The target is an AlpA family transcriptional regulator from Pseudomonadota, or possibly one domain of it: MKQAVAEELARRQERRNARPTGTAQYLGVSLATLWRWHAERPDFPRARKIGPRATVWDLNEIDAWLNAQEQ

The starting binder is a nanobody: QVQLVESGGGMVQPGGSLRLSCAASGFSLSRGSLSWVRRAPGKGPEWVSTIDGFRGTTSYADSVKGRFTISRDNAKNTLYLQMNSLKPEDTALYYCARLILLLGGGYEVHWGQGTQVTVSS

This is the structural model for those sequences.
Amino acid sequence: MKQAVAEELARRQERRNARPTGTAQYLGVSLATLWRWHAERPDFPRARKIGPRATVWDLNEIDAWLNAQEQ
Amino acid sequence: QVQLVESGGGMVQPGGSLRLSCAASGFSLSRGSLSWVRRAPGKGPEWVSTIDGFRGTTSYADSVKGRFTISRDNAKNTLYLQMNSLKPEDTALYYCARLILLLGGGYEVHWGQGTQVTVSS
């Protein structure tokens, strides 16, 4: 019962990208802390360049990382 | 611990309105996506509506578009479903659900116990 709904909910999950400032706000940290985590924590999600001056994080990956930390 | 508790269900006549609530504890509603799912008697579960935690984007099943509105209040950590123009076909046990994304592309869903909505003349 719930597995089929879980698959549908996952399929409906919108891709969510955010620039560094938005990602920091999402995490509740400073921009400086965001970049420090990126540099110092190998398991922290990688920022991706989607253009010459456009760097983003996938907030789905951020959520997955946060869920792993809460264990 | 993570909990989702639905309330606001009841018996209402066709054409009536109800507002469902889902109180969340142990996590912030601003993270991940939150959905309403319903299960009618003798049927499998049906997705109703979703709100994205980051941007607040909403989506609805065709059967409820224009009649139902999903919303949230992050300060109260509560998800809502405003249901208008209710039909007998909307009779179901309504659950709120949180999709939890896992490393490696996996996921889990956290469910509430549900709140009953009965639309009957």
């Amino acid at each position: 019962m719930k597995q089929a709904v879980a698959e549908e909910l996952a399929r409906r999950q919108e891709r969510r990208n955010a620039r560094p400032t938005g990602t920091a706000q999402y995490l509740g940290v400073s921009l400086a802390t965001l970049w420090r985590w990126h540099a110092e924590r190998p398991d922290f999600p990688r920022a991706r360049k989607i253009g010459p001056r456009a760097t983003v994080w996938d907030l789905n990956e951020i959520d997955a990382w946060l869920n792993a930390q809460e264990q | 611990q993570v909990q989702l508790v639905e309330s606001g269900g009841g018996m209402v006549q066709p054409g009536g309105s109800l507002r469902l609530s889902c109180a969340a504890s142990g996590f912030s509603l601003s993270r991940g996506s939150l959905s309403w799912v319903r299960r009618a008697p003798g049927k499998g579960p049906e997705w109703v509506s979703t709100i994205d935690g980051f941007r607040g984007t909403t989506s609805y099943a065709d059967s409820v578009k224009g009649r139902f509105t999903i919303s949230r209040d992050n300060a109260k950590n509560t998800l809502y479903l405003q249901m208008n123009s209710l039909k007998p076909e909307d009779t179901a046990l309504y659950y709120c659900a949180r999709l939890i994304l896992l490393l490696g592309g996996g996921y889990e869903v956290h469910w509430g116990q549900g709140t009953q909505v009965t639309v009957s003349s």

The site is mostly helical. The binder's framework and CDR3 loop lie along the target's N-terminal stretch, Met1 to Gln13, and CDR3 also reaches the helix bearing Asn60 to Ala68. CDR1 and CDR2 meet the target around Gln13, Arg16 and Tyr26. Numbering runs sequentially along each chain and follows no antibody scheme.

All structures and outcomes here are computed predictions that no experiment has checked. Each step mutates the best design so far, called the parent.

## Step 1: L102D

The binder's Leu102, in CDR3, only grazes target Ala64. The binder bearing L102D is predicted to engage the target less tightly than the parent does. No reliable pose emerges, and so slight a contact hardly explains the loss, though the added negative charge may be unwelcome.

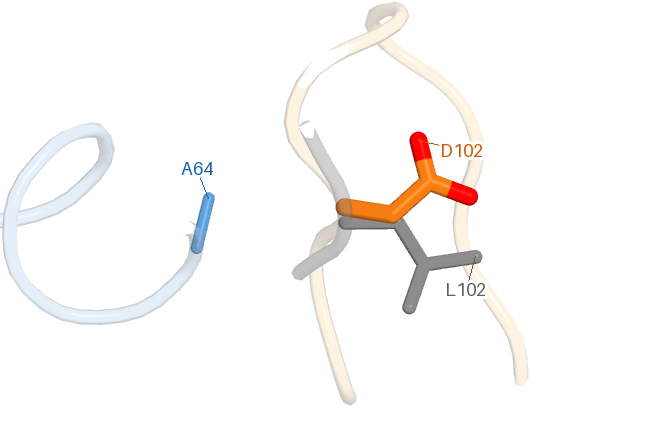
L102D beside target Ala64, with the old side chain gray, the new one orange and the target blue. The close-ups each come from a single predicted structure, whose polar contacts are dashed; only those that persist from model to model count as bonds in the text.

## Step 2: V109F

Val109, in CDR3, rests against target Ala6 and Leu9. Here V109F keeps predicted binding about steady, and the parent stays. The ring also reaches target Lys2 and Val5, but other contacts rearrange, and binder Ser33 loses its hydrogen bond to target Gln13. Gains and losses may cancel.

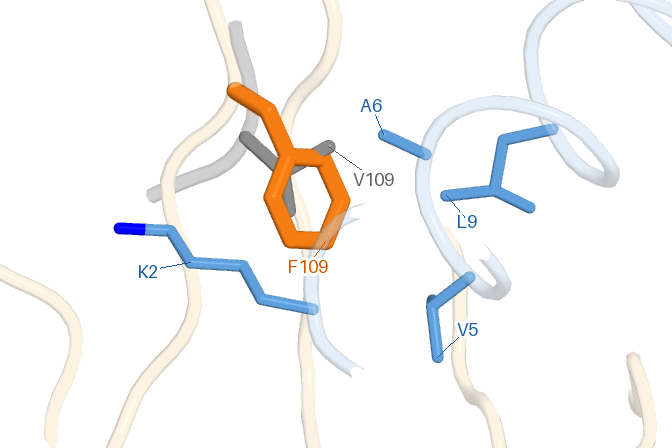
V109F with target Lys2, Val5, Ala6 and Leu9.

## Step 3: F54K and V109I

Phe54, in CDR2, contacts target Ala18, Tyr26 and Leu59, while binder Val109 meets target Ala6 and Leu9. Together, F54K and V109I appear to impair modelled binding. The variant cannot be placed with confidence. A charged lysine on a hydrophobic patch is a plausible cause, but neither mutation is tested alone.

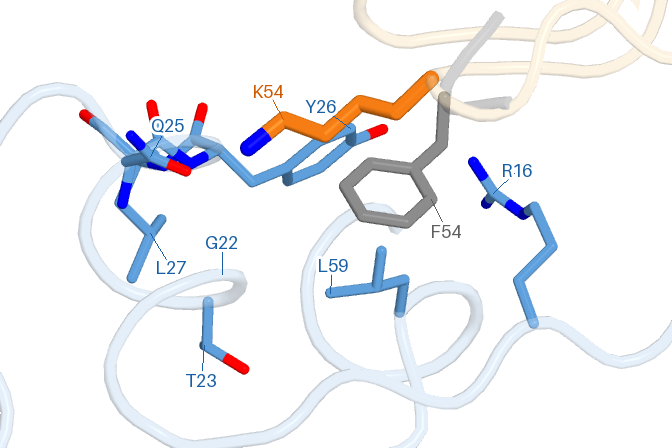
F54K laid onto the parent's pose, near target Arg16, Gly22, Tyr26 and Leu59.

## Step 4: L101F

Leu101, in CDR3, lies against target Asn60, and its backbone hydrogen-bonds to target Asn67. In a word, the prediction for L101F is neutral, so leucine stays. Phenylalanine touches target Gln13 as well as Asn60, but the backbone bond is no longer seen. A larger nonpolar group probably offers these polar neighbors little.

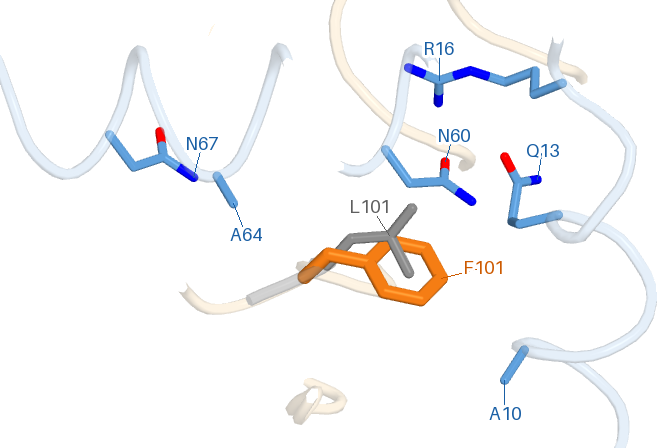
L101F among target Gln13, Asn60 and Asn67.

## Step 5: R31V

Arg31, in CDR1, leans on target Tyr26 and Leu66. Following R31V, the binder is expected to bind more strongly, and this variant becomes the parent. Valine keeps only the Tyr26 contact, and binder Gly32 loses a backbone hydrogen bond to target Asp63, so the contacts do not explain the gain. Perhaps a compact, uncharged side chain is easier to bury here than a flexible, charged one.

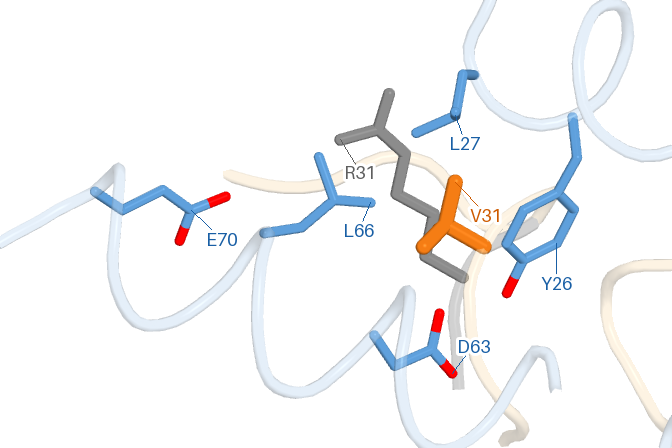
R31V with target Tyr26, Asp63 and Leu66.

## Step 6: L101R and L103I

In CDR3, Leu101 meets target Asn60 and Asn67, and Leu103 covers target Ala64 and Ala68. Owing to L101R and L103I, the modelled complex weakens, and the pair is dropped.

Arginine adds a hydrogen bond to target Gln13 and contact with Ala64. However, isoleucine misses Ala68, and binder Leu99 loses contact with Gln13. The lost packing may outweigh the new bond, though the blame cannot be divided.

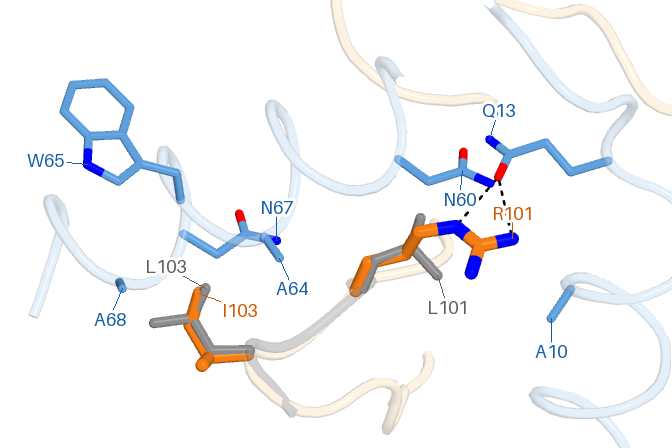
L101R and L103I with target Gln13, Asn60, Ala64 and Ala68.

## Step 7: G53F and L101R

Gly53, in CDR2, has no steady target contact, while binder Leu101 still meets target Asn60 and Asn67. The binder bearing G53F and L101R is predicted to engage the target more tightly than the parent does, and both mutations carry forward.

Arg101 keeps the backbone bond to Asn67, hydrogen-bonds to target Gln13 and lies along Asn60, Asp63 and Ala64. Phe53 just brushes target Tyr26, and binder Val31 gains contact with target Leu66. Arginine's length and charge may suit this polar, partly acidic surface, or replacing glycine may steady CDR2. Neither mutation can take sole credit.

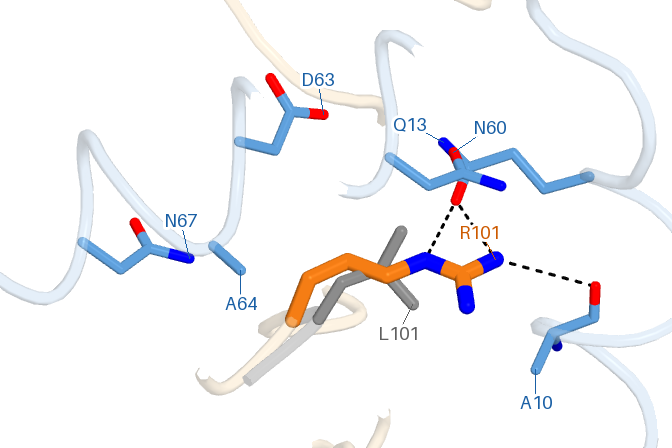
L101R among target Gln13, Asn60, Asp63, Ala64 and Asn67.

## Step 8: G32V and V109L

The backbone of Gly32, in CDR1, hydrogen-bonds to target Tyr26, and binder Val109 now touches target Lys2 and Ala6. Here G32V and V109L sharply lower predicted binding, leaving no dependable pose. Valine may crowd the loop or disfavor a backbone shape that glycine allows, although Leu109 could also contribute.

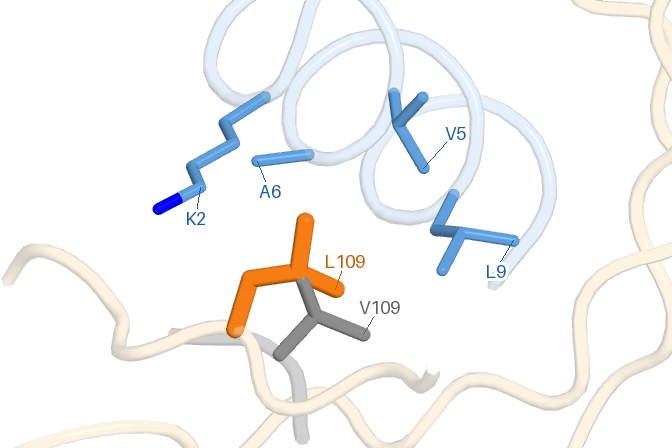
V109L with target Lys2, Val5, Ala6 and Leu9.

## Step 9: L103I

Binder Leu103 spans target Ala64 and Ala68. Alone, L103I appears to have little effect on modelled binding and is not kept. Isoleucine again touches only Ala64, so the Ala68 contact seems dispensable in this parent. That cautions against blaming L103I for step 6, or assuming that L101R helps by itself.

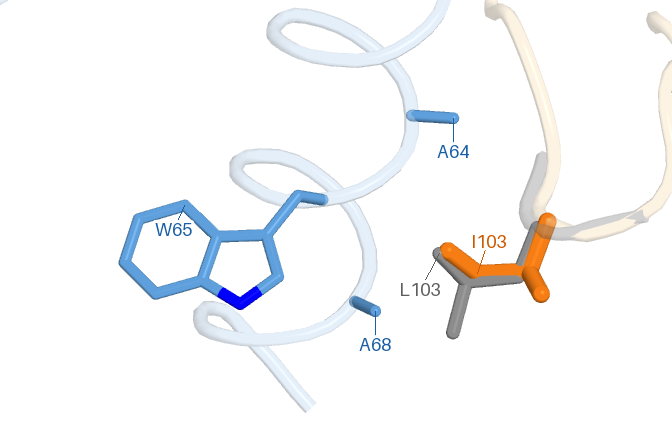
L103I with target Ala64, Trp65 and Ala68.

## Step 10: R101N and Y107S

Binder Arg101 links target Gln13 to the Asn60 helix, while Tyr107, also in CDR3, covers target Ala6, Glu7 and Ala10. In brief, the prediction for R101N with Y107S is far worse.

Asparagine hydrogen-bonds to the Asn60 backbone but no longer reaches Gln13, and serine scarcely meets the two alanines. Binder Ser33 also loses its bond to Gln13. Shortening both side chains probably removes more than the new contacts elsewhere repay.

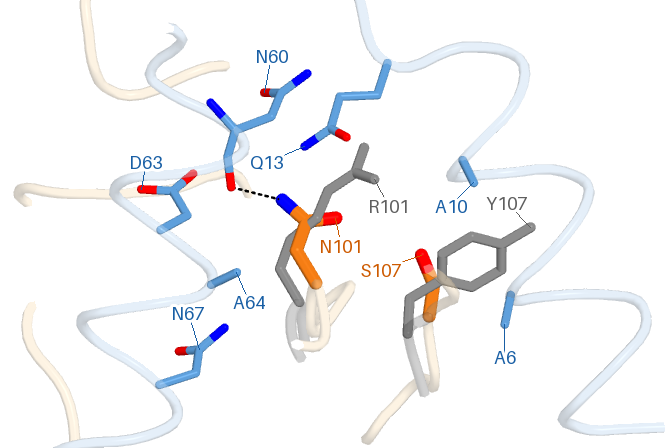
R101N and Y107S with target Ala6, Ala10, Gln13 and Asn60.

## Step 11: Y107P

Binder Tyr107 lies across the target helix at Ala6, Glu7 and Ala10. Following Y107P, the binder is expected to bind much more weakly. Its placement becomes uncertain. Proline lacks tyrosine's broad face and constrains the backbone, so both packing and loop shape may suffer.

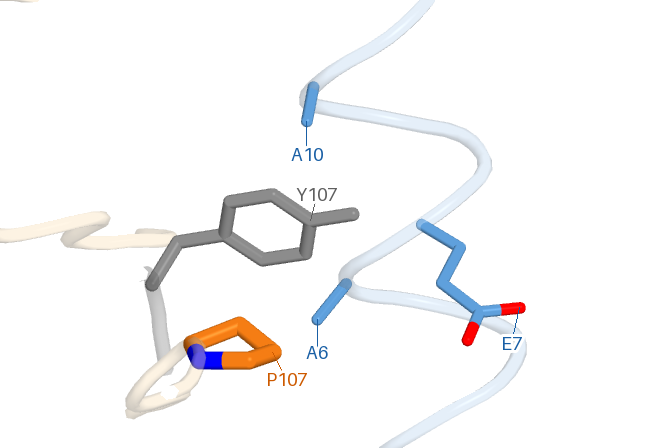
Y107P laid onto the parent's pose, beside target Ala6, Glu7 and Ala10.

## Step 12: L102N

Binder Leu102 makes only glancing contact with target Ala64. With L102N, the modelled complex holds about as well as before, and the parent stays. Asparagine grazes Ala64 too, while binder Arg101 leaves target Asp63 and sits near the like-charged Arg16. Since asparagine resembles aspartate in size, charge becomes a likelier explanation for step 1.

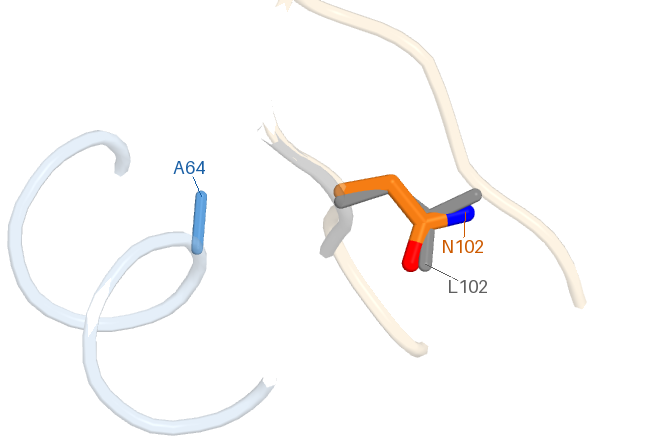
L102N beside target Ala64.

## Step 13: L102Y

Binder Leu102 still sits at the edge of the interface, just reaching target Ala64. The binder bearing L102Y is predicted to engage the target far less tightly than the parent does.

The pose shifts: tyrosine contacts target Asn17 and hydrogen-bonds to Arg19, while CDR1 trades target Tyr26 and Leu66 for Arg48 and Ile50. The bulky ring may fit the original arrangement poorly, and its new contacts seem not to compensate.

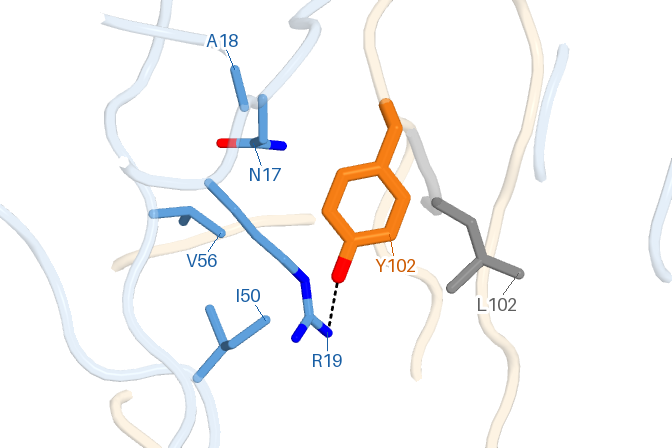
L102Y, with the parent laid onto the new pose, near target Asn17, Arg19 and Ile50.

## Step 14: S33D

Ser33, in CDR1, hydrogen-bonds to target Gln13. Here S33D greatly lowers predicted binding. Aspartate keeps that bond and adds packing, but the salt bridge from binder Asp52 to target Arg16 disappears. CDR1 also loses its backbone bond to target Tyr26 and its contact with Leu66. The extra negative charge probably disturbs this surrounding network.

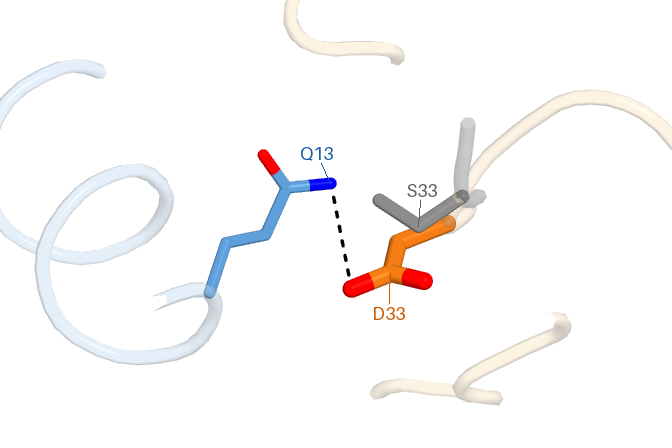
S33D beside target Gln13.

## Step 15: S33Q

Binder Ser33 offers target Gln13 a small hydrogen-bonding partner. S33Q appears to impair modelled binding. Glutamine rests against Gln13 without forming the bond, perhaps because it is too long to align its polar end.

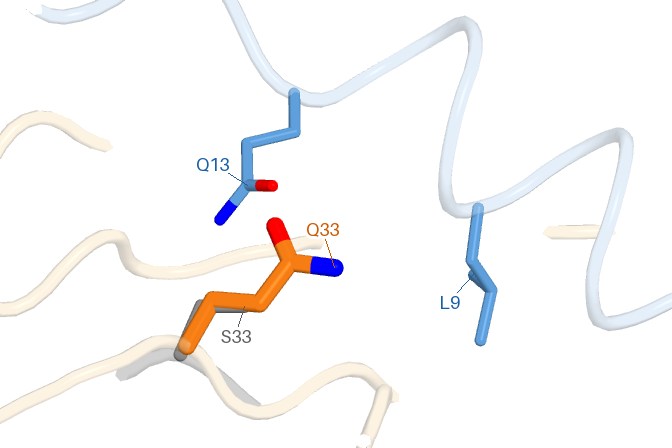
S33Q with target Leu9 and Gln13.

## Step 16: F54L

Binder Phe54 nestles among target Ala18, Gly22, Tyr26 and Leu59. Summed up, the prediction for F54L is much worse. Leucine retains only Tyr26 and Leu59, and binder Val31 loses target Leu66. Hydrophobicity alone seems insufficient, as this patch probably needs the reach and flat face of a ring.

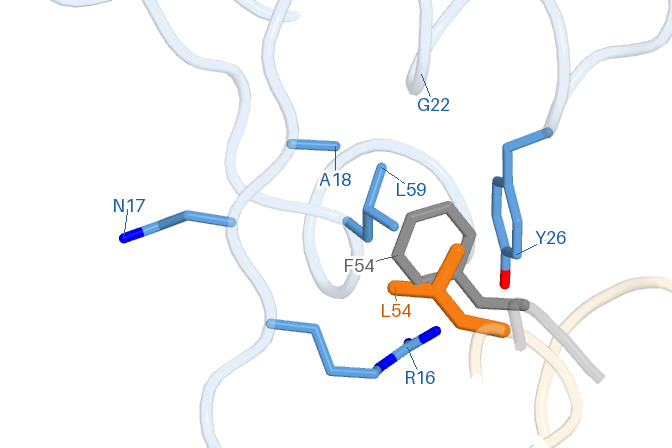
F54L among target Ala18, Gly22, Tyr26 and Leu59.

## Step 17: S33T

Binder Ser33 still makes its hydrogen bond to target Gln13. Following S33T, the binder is expected to bind more strongly, and this variant becomes the parent.

Threonine keeps the bond and also packs against Gln13, while binder Arg101 moves a hydrogen bond from the Gln13 side chain to target Asn60. The added methyl group likely fills space while preserving a short, uncharged hydrogen-bonding partner.

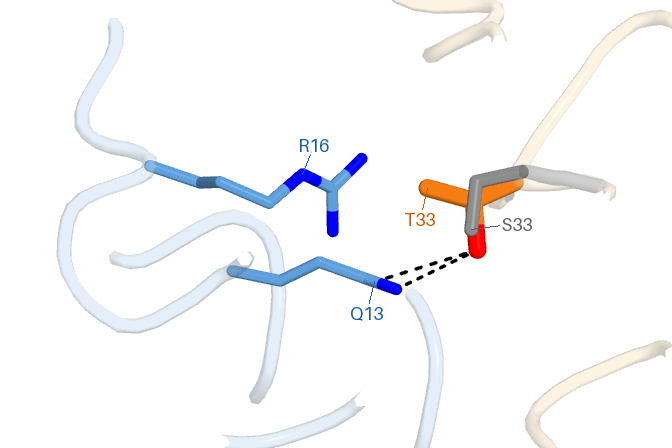
S33T with target Gln13 and Arg16.

## Step 18: R101Y and Y107P

Binder Arg101 touches target Ala10, Asp63 and Ala64 and hydrogen-bonds to Asn60, Asn67 and the Gln13 backbone. Binder Tyr107 covers target Ala6, Glu7 and Ala10. Owing to R101Y and Y107P, the modelled complex weakens greatly, so the parent stays.

Tyr101 bonds to target Gln13 and Asn67 and touches Asn60, but loses arginine's other contacts. Pro107 reaches only target Ala6. Given step 11, proline could account for the loss, leaving the effect of R101Y unresolved.

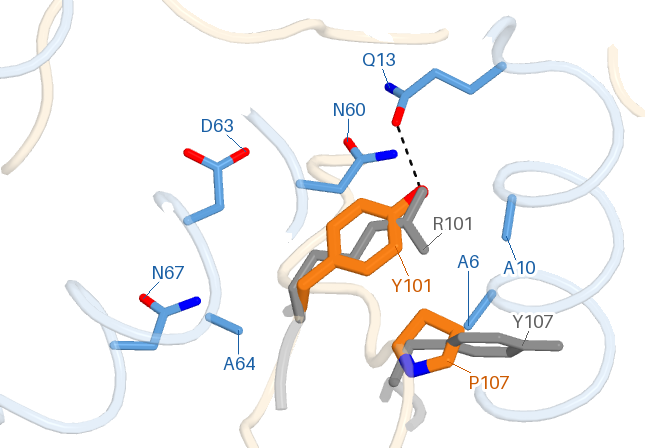
R101Y and Y107P with target Ala6, Ala10, Gln13, Asn60 and Asn67.

## The resulting design

The best design carries R31V, S33T, G53F and L101R: QVQLVESGGGMVQPGGSLRLSCAASGFSLSVGTLSWVRRAPGKGPEWVSTIDFFRGTTSYADSVKGRFTISRDNAKNTLYLQMNSLKPEDTALYYCARLIRLLGGGYEVHWGQGTQVTVSS

It is predicted to bind far better than the starting nanobody, with moderate confidence in the modelled interface.

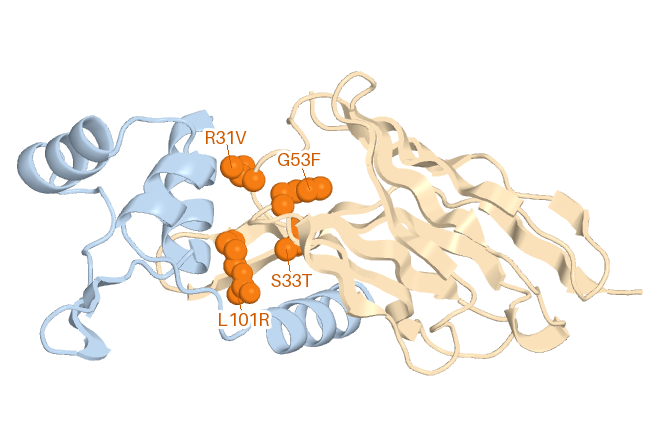
The whole final complex, with the target pale blue, the binder pale orange and the mutated side chains as orange spheres.

The predictions favor keeping two aromatic side chains on the binder: Phe54 against target Ala18, Gly22, Tyr26 and Leu59, and Tyr107 across target Ala6, Glu7 and Ala10. In CDR1, they favor compact, nonpolar valine over arginine at 31, and a small hydroxyl-bearing residue at 33, preferably threonine, facing target Gln13. Arginine at 101 spans two target helices, but is favored only as tested with Phe53. The salt bridge from binder Asp52 to target Arg16 persists, as does the packing of Leu99 and the framework on the target's first helix, though no mutation tests these directly.

The predictions disfavor negative charge at binder positions 33 and 102, a long side chain at 33, tyrosine at 102, loss of the ring at 54 and proline at 107. Gly32 is probably best kept, although it was changed only as part of a pair. Binder positions 103 and 109 each tolerate at least one other hydrophobic residue, with no predicted gain.